Minibinder swaps against a Pedobacter haloacid dehalogenase-like hydrolase

Target hydrolase: MKNSSLISKIKCIIFNLEELIQITGAKEGLKELELSYLVLSDSSKANIEEVLSKAGLTSFFTAQHIFSESGSFPDAAKSFGLQFSECAIVDTHEVGMELAKKGDFWIFERRNGTDKEGFENKGGLLFNDFDELRELIDLFNAEVDLETEKP

Starting 90-residue binder: RRRRRRRRWRRLFDNFSQYFRNRIRNFTPSGLRFLRRILRIFIRRYRSRGRRVRKYLKEFKRDLKAAAEKFGQDPDEIEEVFEEVIAEEA

The predicted pose of the binder on its target:
């Protein structure tokens, strides 16, 4: 029996590494939001750790929170015992977005300030900086405590 | 017209309108439940903004129904979701 009719709080954000390091205000935002955070990249774990260190984000992503090389959003969620509806995905890659859509992940897409005029999103909710991402997540989470899904 | 500054909650509605219009081609039962959830959240959280929120909800419904027609989906399903949620939260 699926519980697909229920809306769960977002408990975890799974970031594509390249998107994460470009989000204005990420360091302060990750500290204030206090969710679980996972990061995913095609790169080796050593490269991911180096990129996180240069961005000042190492304290948010311990070794078990890093998914390197052929990792995937569904696998990351499963390894932490999370339902896909409990996870927010931050990515812009078409393949990752298609997998997230099929899994009913909440999908967020960073608006790239370098995008050409006529930018088209890839099906995610848009945000410009971490403050806006946090506001969207807070919006989702504010109503779950009521559990008011009546027929 | 003077559109140099947009209210933050209007940007949120525009963001969700774009999100659902991009997904309407593949609207599933879970997609409709998600739409219902978002509408409920908006009505409850932004009720204090009164008729301005109602105006944007009407625009959102109109645009999503138009997208549904464009992709051969039934716009009456969209109408029903909006009417049910608005009635529940009135």
């Amino acid at each position: 029996m699926k519980n697909s009719s229920l809306i769960s709080k977002i408990k975890c954000i799974i970031f594509n590494l390249e998107e994460l390091i470009q989000i204005t205000g990420a360091k302060e935002g990750l500290k204030e939001l206090e969710l679980s955070y996972l990061v995913l990249s095609d790169s080796s774990k050593a490269n991911i750790e180096e990129v996180l260190s240069k961005a000042g984000l190492t304290s948010f992503f311990t070794a078990q929170h890093i998914f390197s090389e052929s990792g995937s959003f569904p696998d990351a969620a499963k390894s932490f015992g999370l339902q896909f509806s409990e996870c927010a995905i931050v990515d812009t890659h078409e393949v990752g977005m298609e997998l997230a859509k099929k899994g009913d992940f909440w999908i967020f897409e960073r608006r790239n300030g370098t995008d050409k005029e006529g930018f088209e999103n890839k099906g995610g909710l848009l945000f410009n900086d971490f403050d806006e991402l946090r506001e969207l997540i807070d919006l989702f989470n504010a109503e779950v405590d009521l559990e008011t899904e009546k027929p | 017209r003077r559109r140099r500054r947009r209210r933050r909650w209007r940007r949120l509605f525009d963001n969700f309108s774009q999100y659902f219009r991009n997904r309407i081609r593949n609207f599933t039962p879970s997609g409709l439940r998600f739409l219902r959830r978002i509408l409920r959240i908006f009505i409850r959280r932004y009720r204090s903004r009164g008729r301005r929120v109602r105006k944007y909800l009407k625009e959102f419904k109109r645009d999503l129904k138009a997208a549904a027609e464009k992709f051969g989906q039934d716009p009456d399903e969209i109408e029903e979701v909006f009417e049910e949620v608005i009635a529940e939260e009135a």

The site is a hydrophobic patch formed by the target's Trp106, Leu125, Leu136, Leu139 and Phe140, with acidic residues at its edges. The binder covers it with its first two helices. All structures here are predicted, and every binding outcome is computed from them rather than measured. Each mutant is compared with its parent, the best design so far.

Upon F34Q, the complex is predicted to form far more readily. In binder helix 2, Phe34 rests against target Trp106 and Phe140, whereas Gln34 keeps the tryptophan contact and hydrogen-bonds to the backbone of target Asp104 and Phe105. The binder resettles, its Phe20 reaching Trp106 and its Arg33 forming a salt bridge with Asp104. An amide probably suits this exposed backbone better than a nonpolar ring. This mutant becomes the parent.

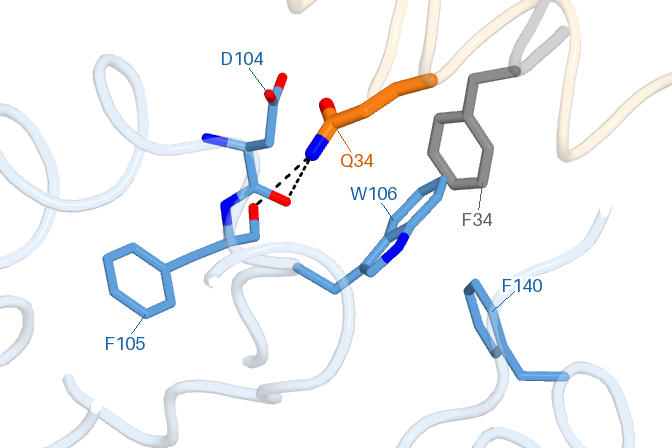
F34Q, with the old side chain gray, the new one orange, and target Asp104, Phe105, Trp106 and Phe140 blue. These views use one predicted model apiece and draw its polar contacts as dashes; some don't hold up in repeat predictions, and the text doesn't count them.

Q34R/S48E weakens predicted binding. Binder Arg34 keeps the backbone hydrogen bonds, while loop position 48 loses its faint contact with target Glu149. Several helix 1 contacts also go. Arginine's bulk or added negative charge near an acidic edge could be responsible.

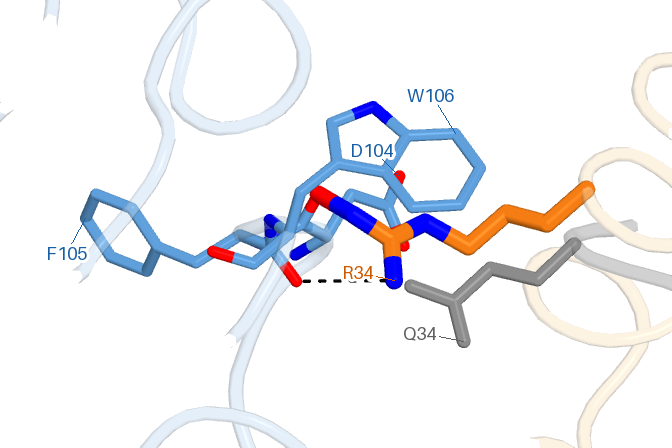
Q34R beside target Asp104, Phe105 and Trp106.

Carrying I38M, the modelled complex appears less stable than the parent. Either side chain at this helix 2 position touches target Trp106 and Phe140, so the contacts do not explain the decline.

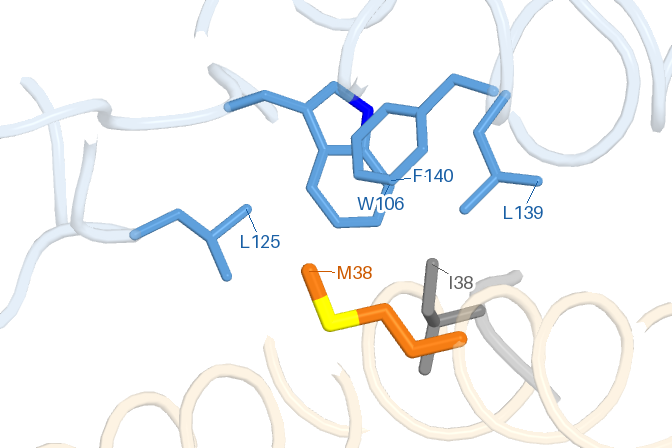
I38M with target Trp106, Leu125, Leu139 and Phe140.

With N15T/F42Q, the complex is expected to form far less readily. In binder helix 1, Thr15 still meets target Leu125 but lacks asparagine's hydrogen bond to the Leu126 backbone. In helix 2, Gln42 gives up phenylalanine's contact with target Leu139. The binder shifts, and either loss may matter.

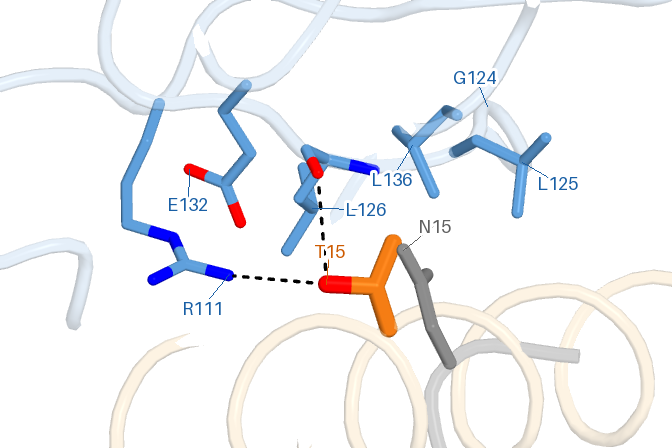
N15T near target Gly124, Leu125 and Leu126.

F42Y/R44Q is predicted to weaken binding. Binder Tyr42 loses target Leu139, and Gln44 moves from target Leu146 to Val144 and Asp145. A polar group may be unwelcome at position 42, though neither swap there is tested alone.

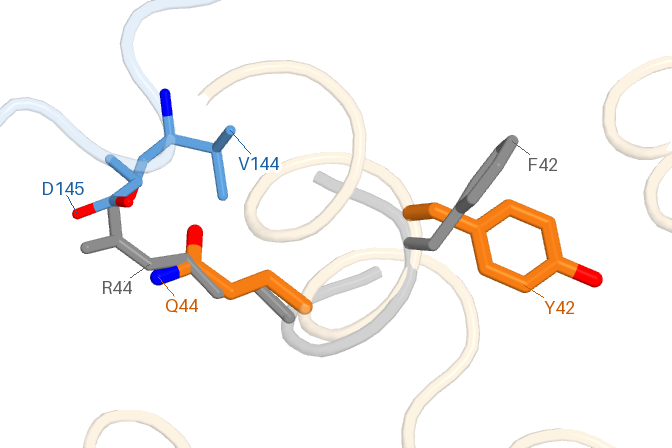
R44Q and F42Y with target Val144 and Asp145, the old binder laid onto the new pose.

Carrying E88L, the computed complex looks less stable than the parent. Glu88, in binder helix 4, touches target Lys2, while leucine finds no lasting partner. The acid may supply a useful attraction outside the main patch.

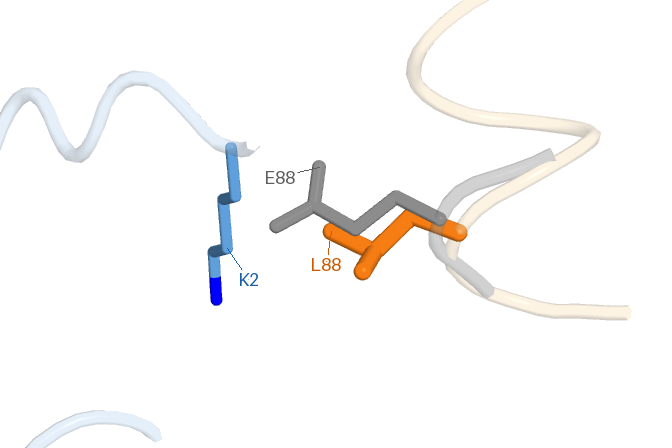
E88L with target Lys2, the old binder overlaid on the new pose.

Upon R11N/R23K, the complex is predicted to form less readily. In binder helix 1, position 11 loses a marginal contact with target Glu132. Binder Arg23 hydrogen-bonds to the backbone of target Gly123, but Lys23 only grazes target Ala100 and Lys101, perhaps lacking arginine's reach.

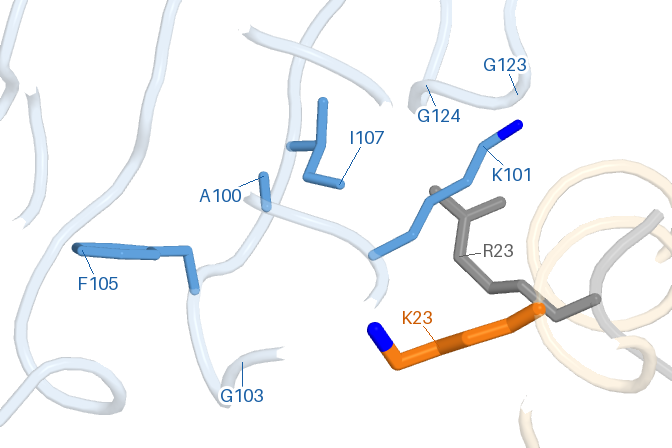
R23K near target Ala100, Lys101 and Gly123.

R11M/Q34Y greatly weakens predicted binding. Binder Met11 has no steady partner. Binder Tyr34 lies against target Trp106 and keeps the backbone hydrogen bond to Asp104, but loses the one to Phe105. The rigid ring may fit this backbone less well than glutamine.

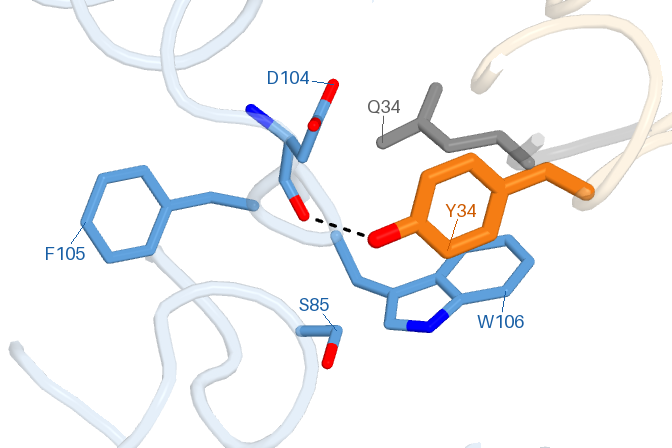
Q34Y with target Ser85, Asp104, Phe105 and Trp106.

With R45G, the modelled complex appears less stable than the parent. Binder Arg45 leans on target Leu139, whereas glycine only brushes target Leu146. Removing the side chain uncovers part of the patch and may also loosen helix 2.

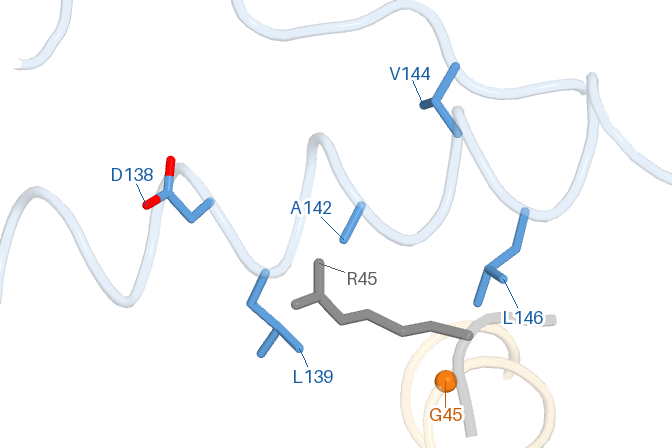
R45G near target Leu139, Ala142 and Leu146.

Upon F16M/Q34Y, the complex is expected to form far less readily. In binder helix 1, Met16 retains target Leu125 and Phe140 but loses Leu139. Binder Tyr34 again misses the target's Phe105 backbone. Both mutants containing it fare badly, which casts suspicion on tyrosine without isolating it.

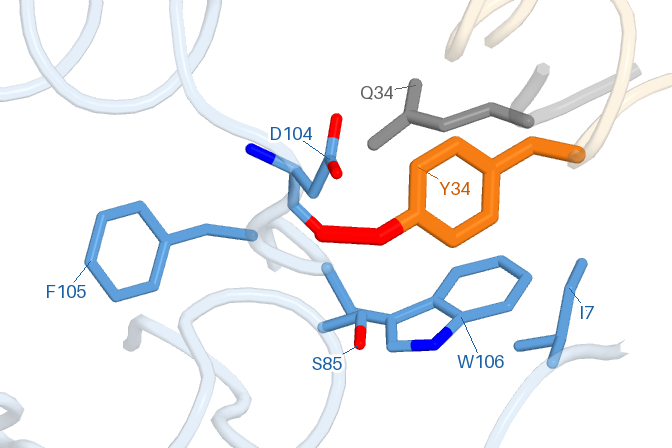
Q34Y with target Ile7, Asp104, Phe105 and Trp106.

I38V has essentially no effect on predicted binding. The smaller binder Val38 keeps target Trp106 and lets go of Phe140, suggesting that this position need not reach both. The parent keeps isoleucine.

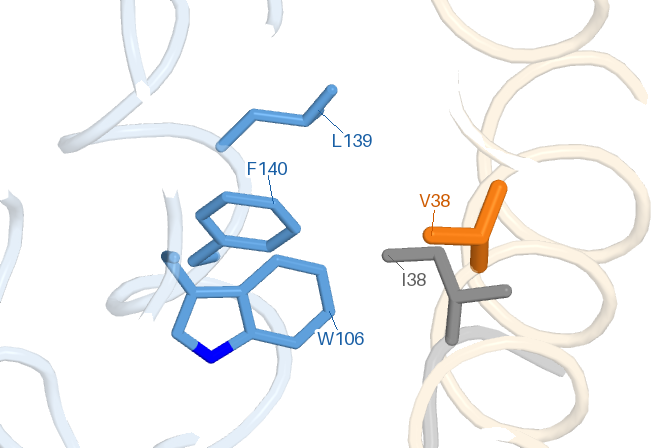
I38V with target Trp106, Leu139 and Phe140.

Carrying I41M, the computed complex appears less stable than the parent. Binder Ile41, in helix 2, sits against target Leu139 and Phe140, and methionine trades Phe140 for Glu143 as the binder shifts. A branched side chain may fit this hydrophobic surface more snugly.

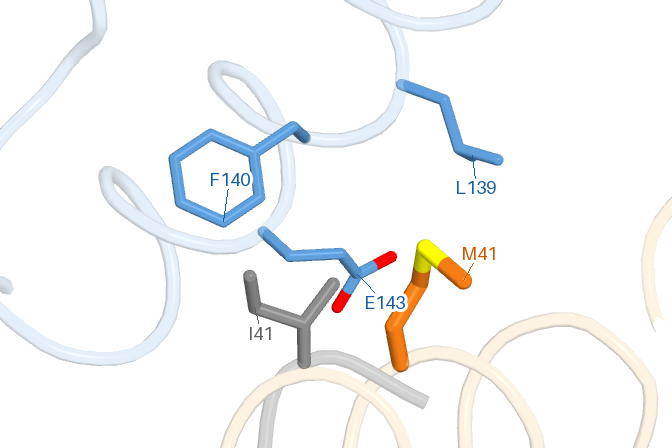
I41M with target Leu139, Phe140 and Glu143.

With L12A/S48H, the complex is predicted to form less readily. Shortening binder Leu12 removes its contact with target Leu139, and binder His48 loses serine's slight touch on target Glu149. Binder Phe16 also leaves Leu139, so thinner packing along helix 1 is a plausible cause.

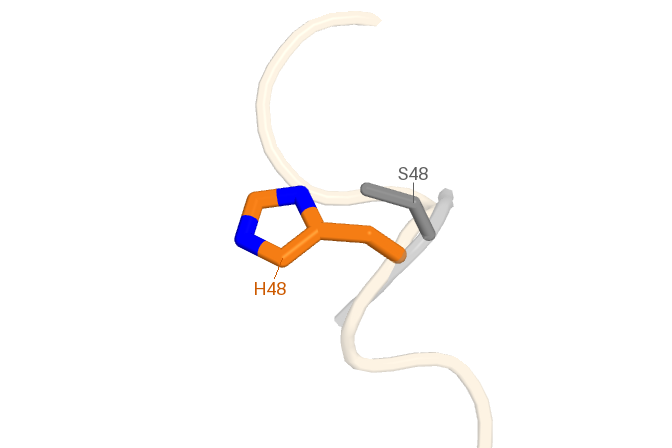
S48H, with the old binder laid onto the new pose and no target residue close enough to draw.

R37V/R40K improves predicted binding. In helix 2, binder Arg37 contacts target Trp106 and the Ser8 backbone, whereas Val37 nestles among target Ile7, Phe140, Glu143 and Val144. Binder Arg40 only skims target Leu6, but Lys40 forms a salt bridge with target Glu147. The binder repositions, its Thr28 gaining a hydrogen bond to target Asp104 while its Phe16 leaves target Leu139 and Phe140. Both hydrophobic fit and charge pairing may contribute. This mutant becomes the parent.

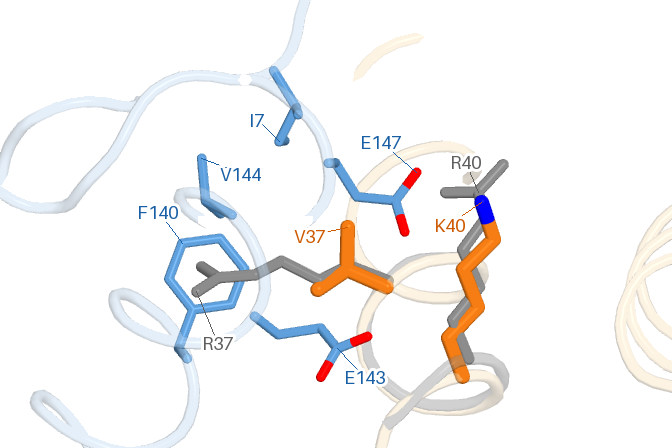
R37V and R40K with target Ile7, Phe140, Glu143, Val144 and Glu147, the old binder overlaid on the new pose.

Carrying I38M/I41V, the modelled complex looks less stable than its parent. Binder Met38 adds target Leu125 and Phe140 to its Trp106 contact, and binder Val41 also gains Phe140. However, binder Leu12 loses target Leu139, so the extra packing may come at a cost elsewhere.

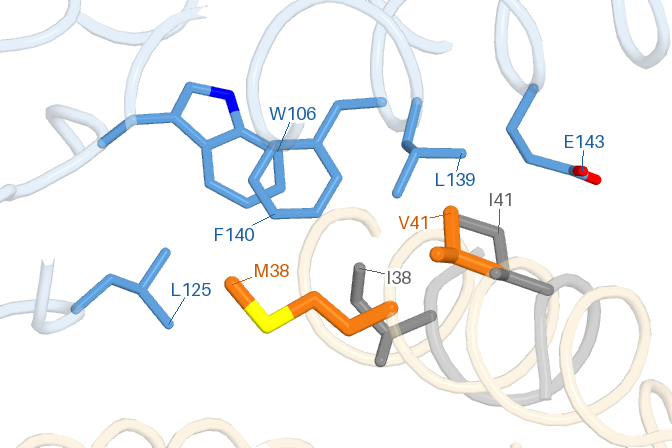
I41V and I38M with target Trp106, Leu125, Leu139, Phe140 and Glu143.

Upon I41V/Y56E, the complex is expected to form far less readily. Binder Val41 keeps target Leu139 and exchanges Glu143 for Phe140. Position 56, in binder helix 3, has no lasting target contact before or after. The contacts do not explain so large a drop, and glutamate might disturb the binder's own fold.

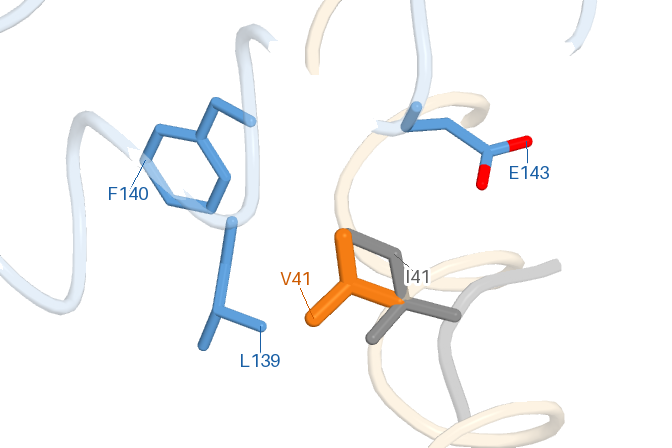
I41V with target Leu139, Phe140 and Glu143.

F16D/F20R greatly weakens predicted binding, and the binder can no longer be placed reliably. In the parent, binder Phe16 lies against target Leu125 and Leu136, and binder Phe20 grazes target Trp106. Burying charges against this nonpolar surface is probably costly.

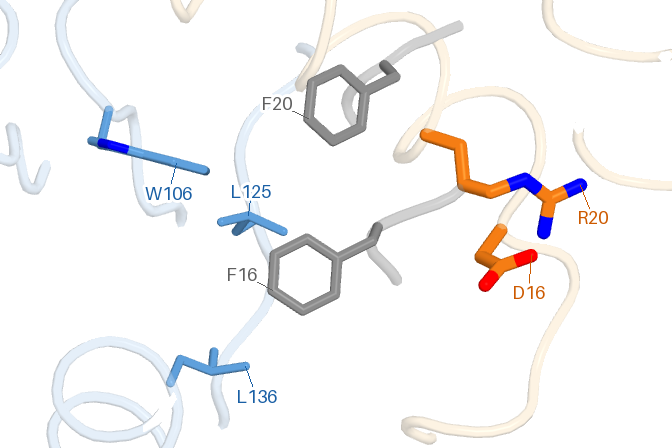
F16D and F20R with target Trp106, Leu125 and Leu136, the mutant laid onto the parent's pose.

With R45V, the computed complex appears less stable than the parent. Binder Arg45 both touches target Leu139 and forms a salt bridge with Glu143, while valine scarcely reaches the leucine and has no charge. Together with R45G, this suggests that length matters here.

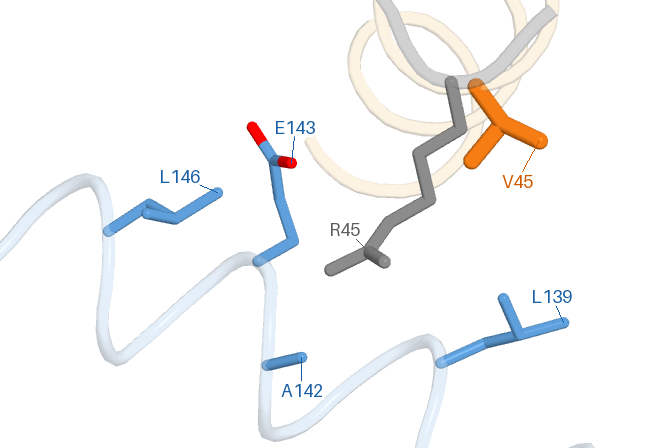
R45V with target Leu139, Ala142, Glu143 and Leu146.

The best design carries F34Q/R37V/R40K. Its interface is confidently modelled, and it is predicted to bind far better than the start.

Final binder: RRRRRRRRWRRLFDNFSQYFRNRIRNFTPSGLRQLRVILKIFIRRYRSRGRRVRKYLKEFKRDLKAAAEKFGQDPDEIEEVFEEVIAEEA

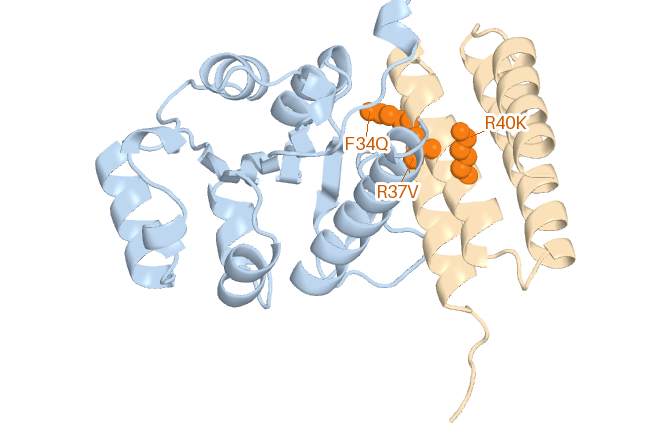
The final complex, target pale blue and binder pale orange, with side chains that differ from the start as orange spheres.

The predictions favor a hydrophobic center with well-placed polar edges. On binder helix 1, Leu12, Phe16 and Tyr19 cover target Leu139, Leu136, Leu125 and Trp106, while binder Asn15 and Arg23 hydrogen-bond to the target backbone. On helix 2, glutamine is the preferred residue at 34, beside target Trp106, although its backbone hydrogen bonds do not persist in the final model. Branched nonpolar side chains suit binder positions 37, 38 and 41: valine, isoleucine or valine, and isoleucine, respectively. Long basic side chains at 40, 44 and 45 pair with target Glu143 and Glu147.

Single swaps argue against methionine at binder position 38 or 41, short side chains at 45, and leucine at 88. Less certainly, since the swaps come in pairs, the predictions also disfavor tyrosine or arginine at 34, polar groups at 42, trimming position 12, and charges at 16, 20 or 56.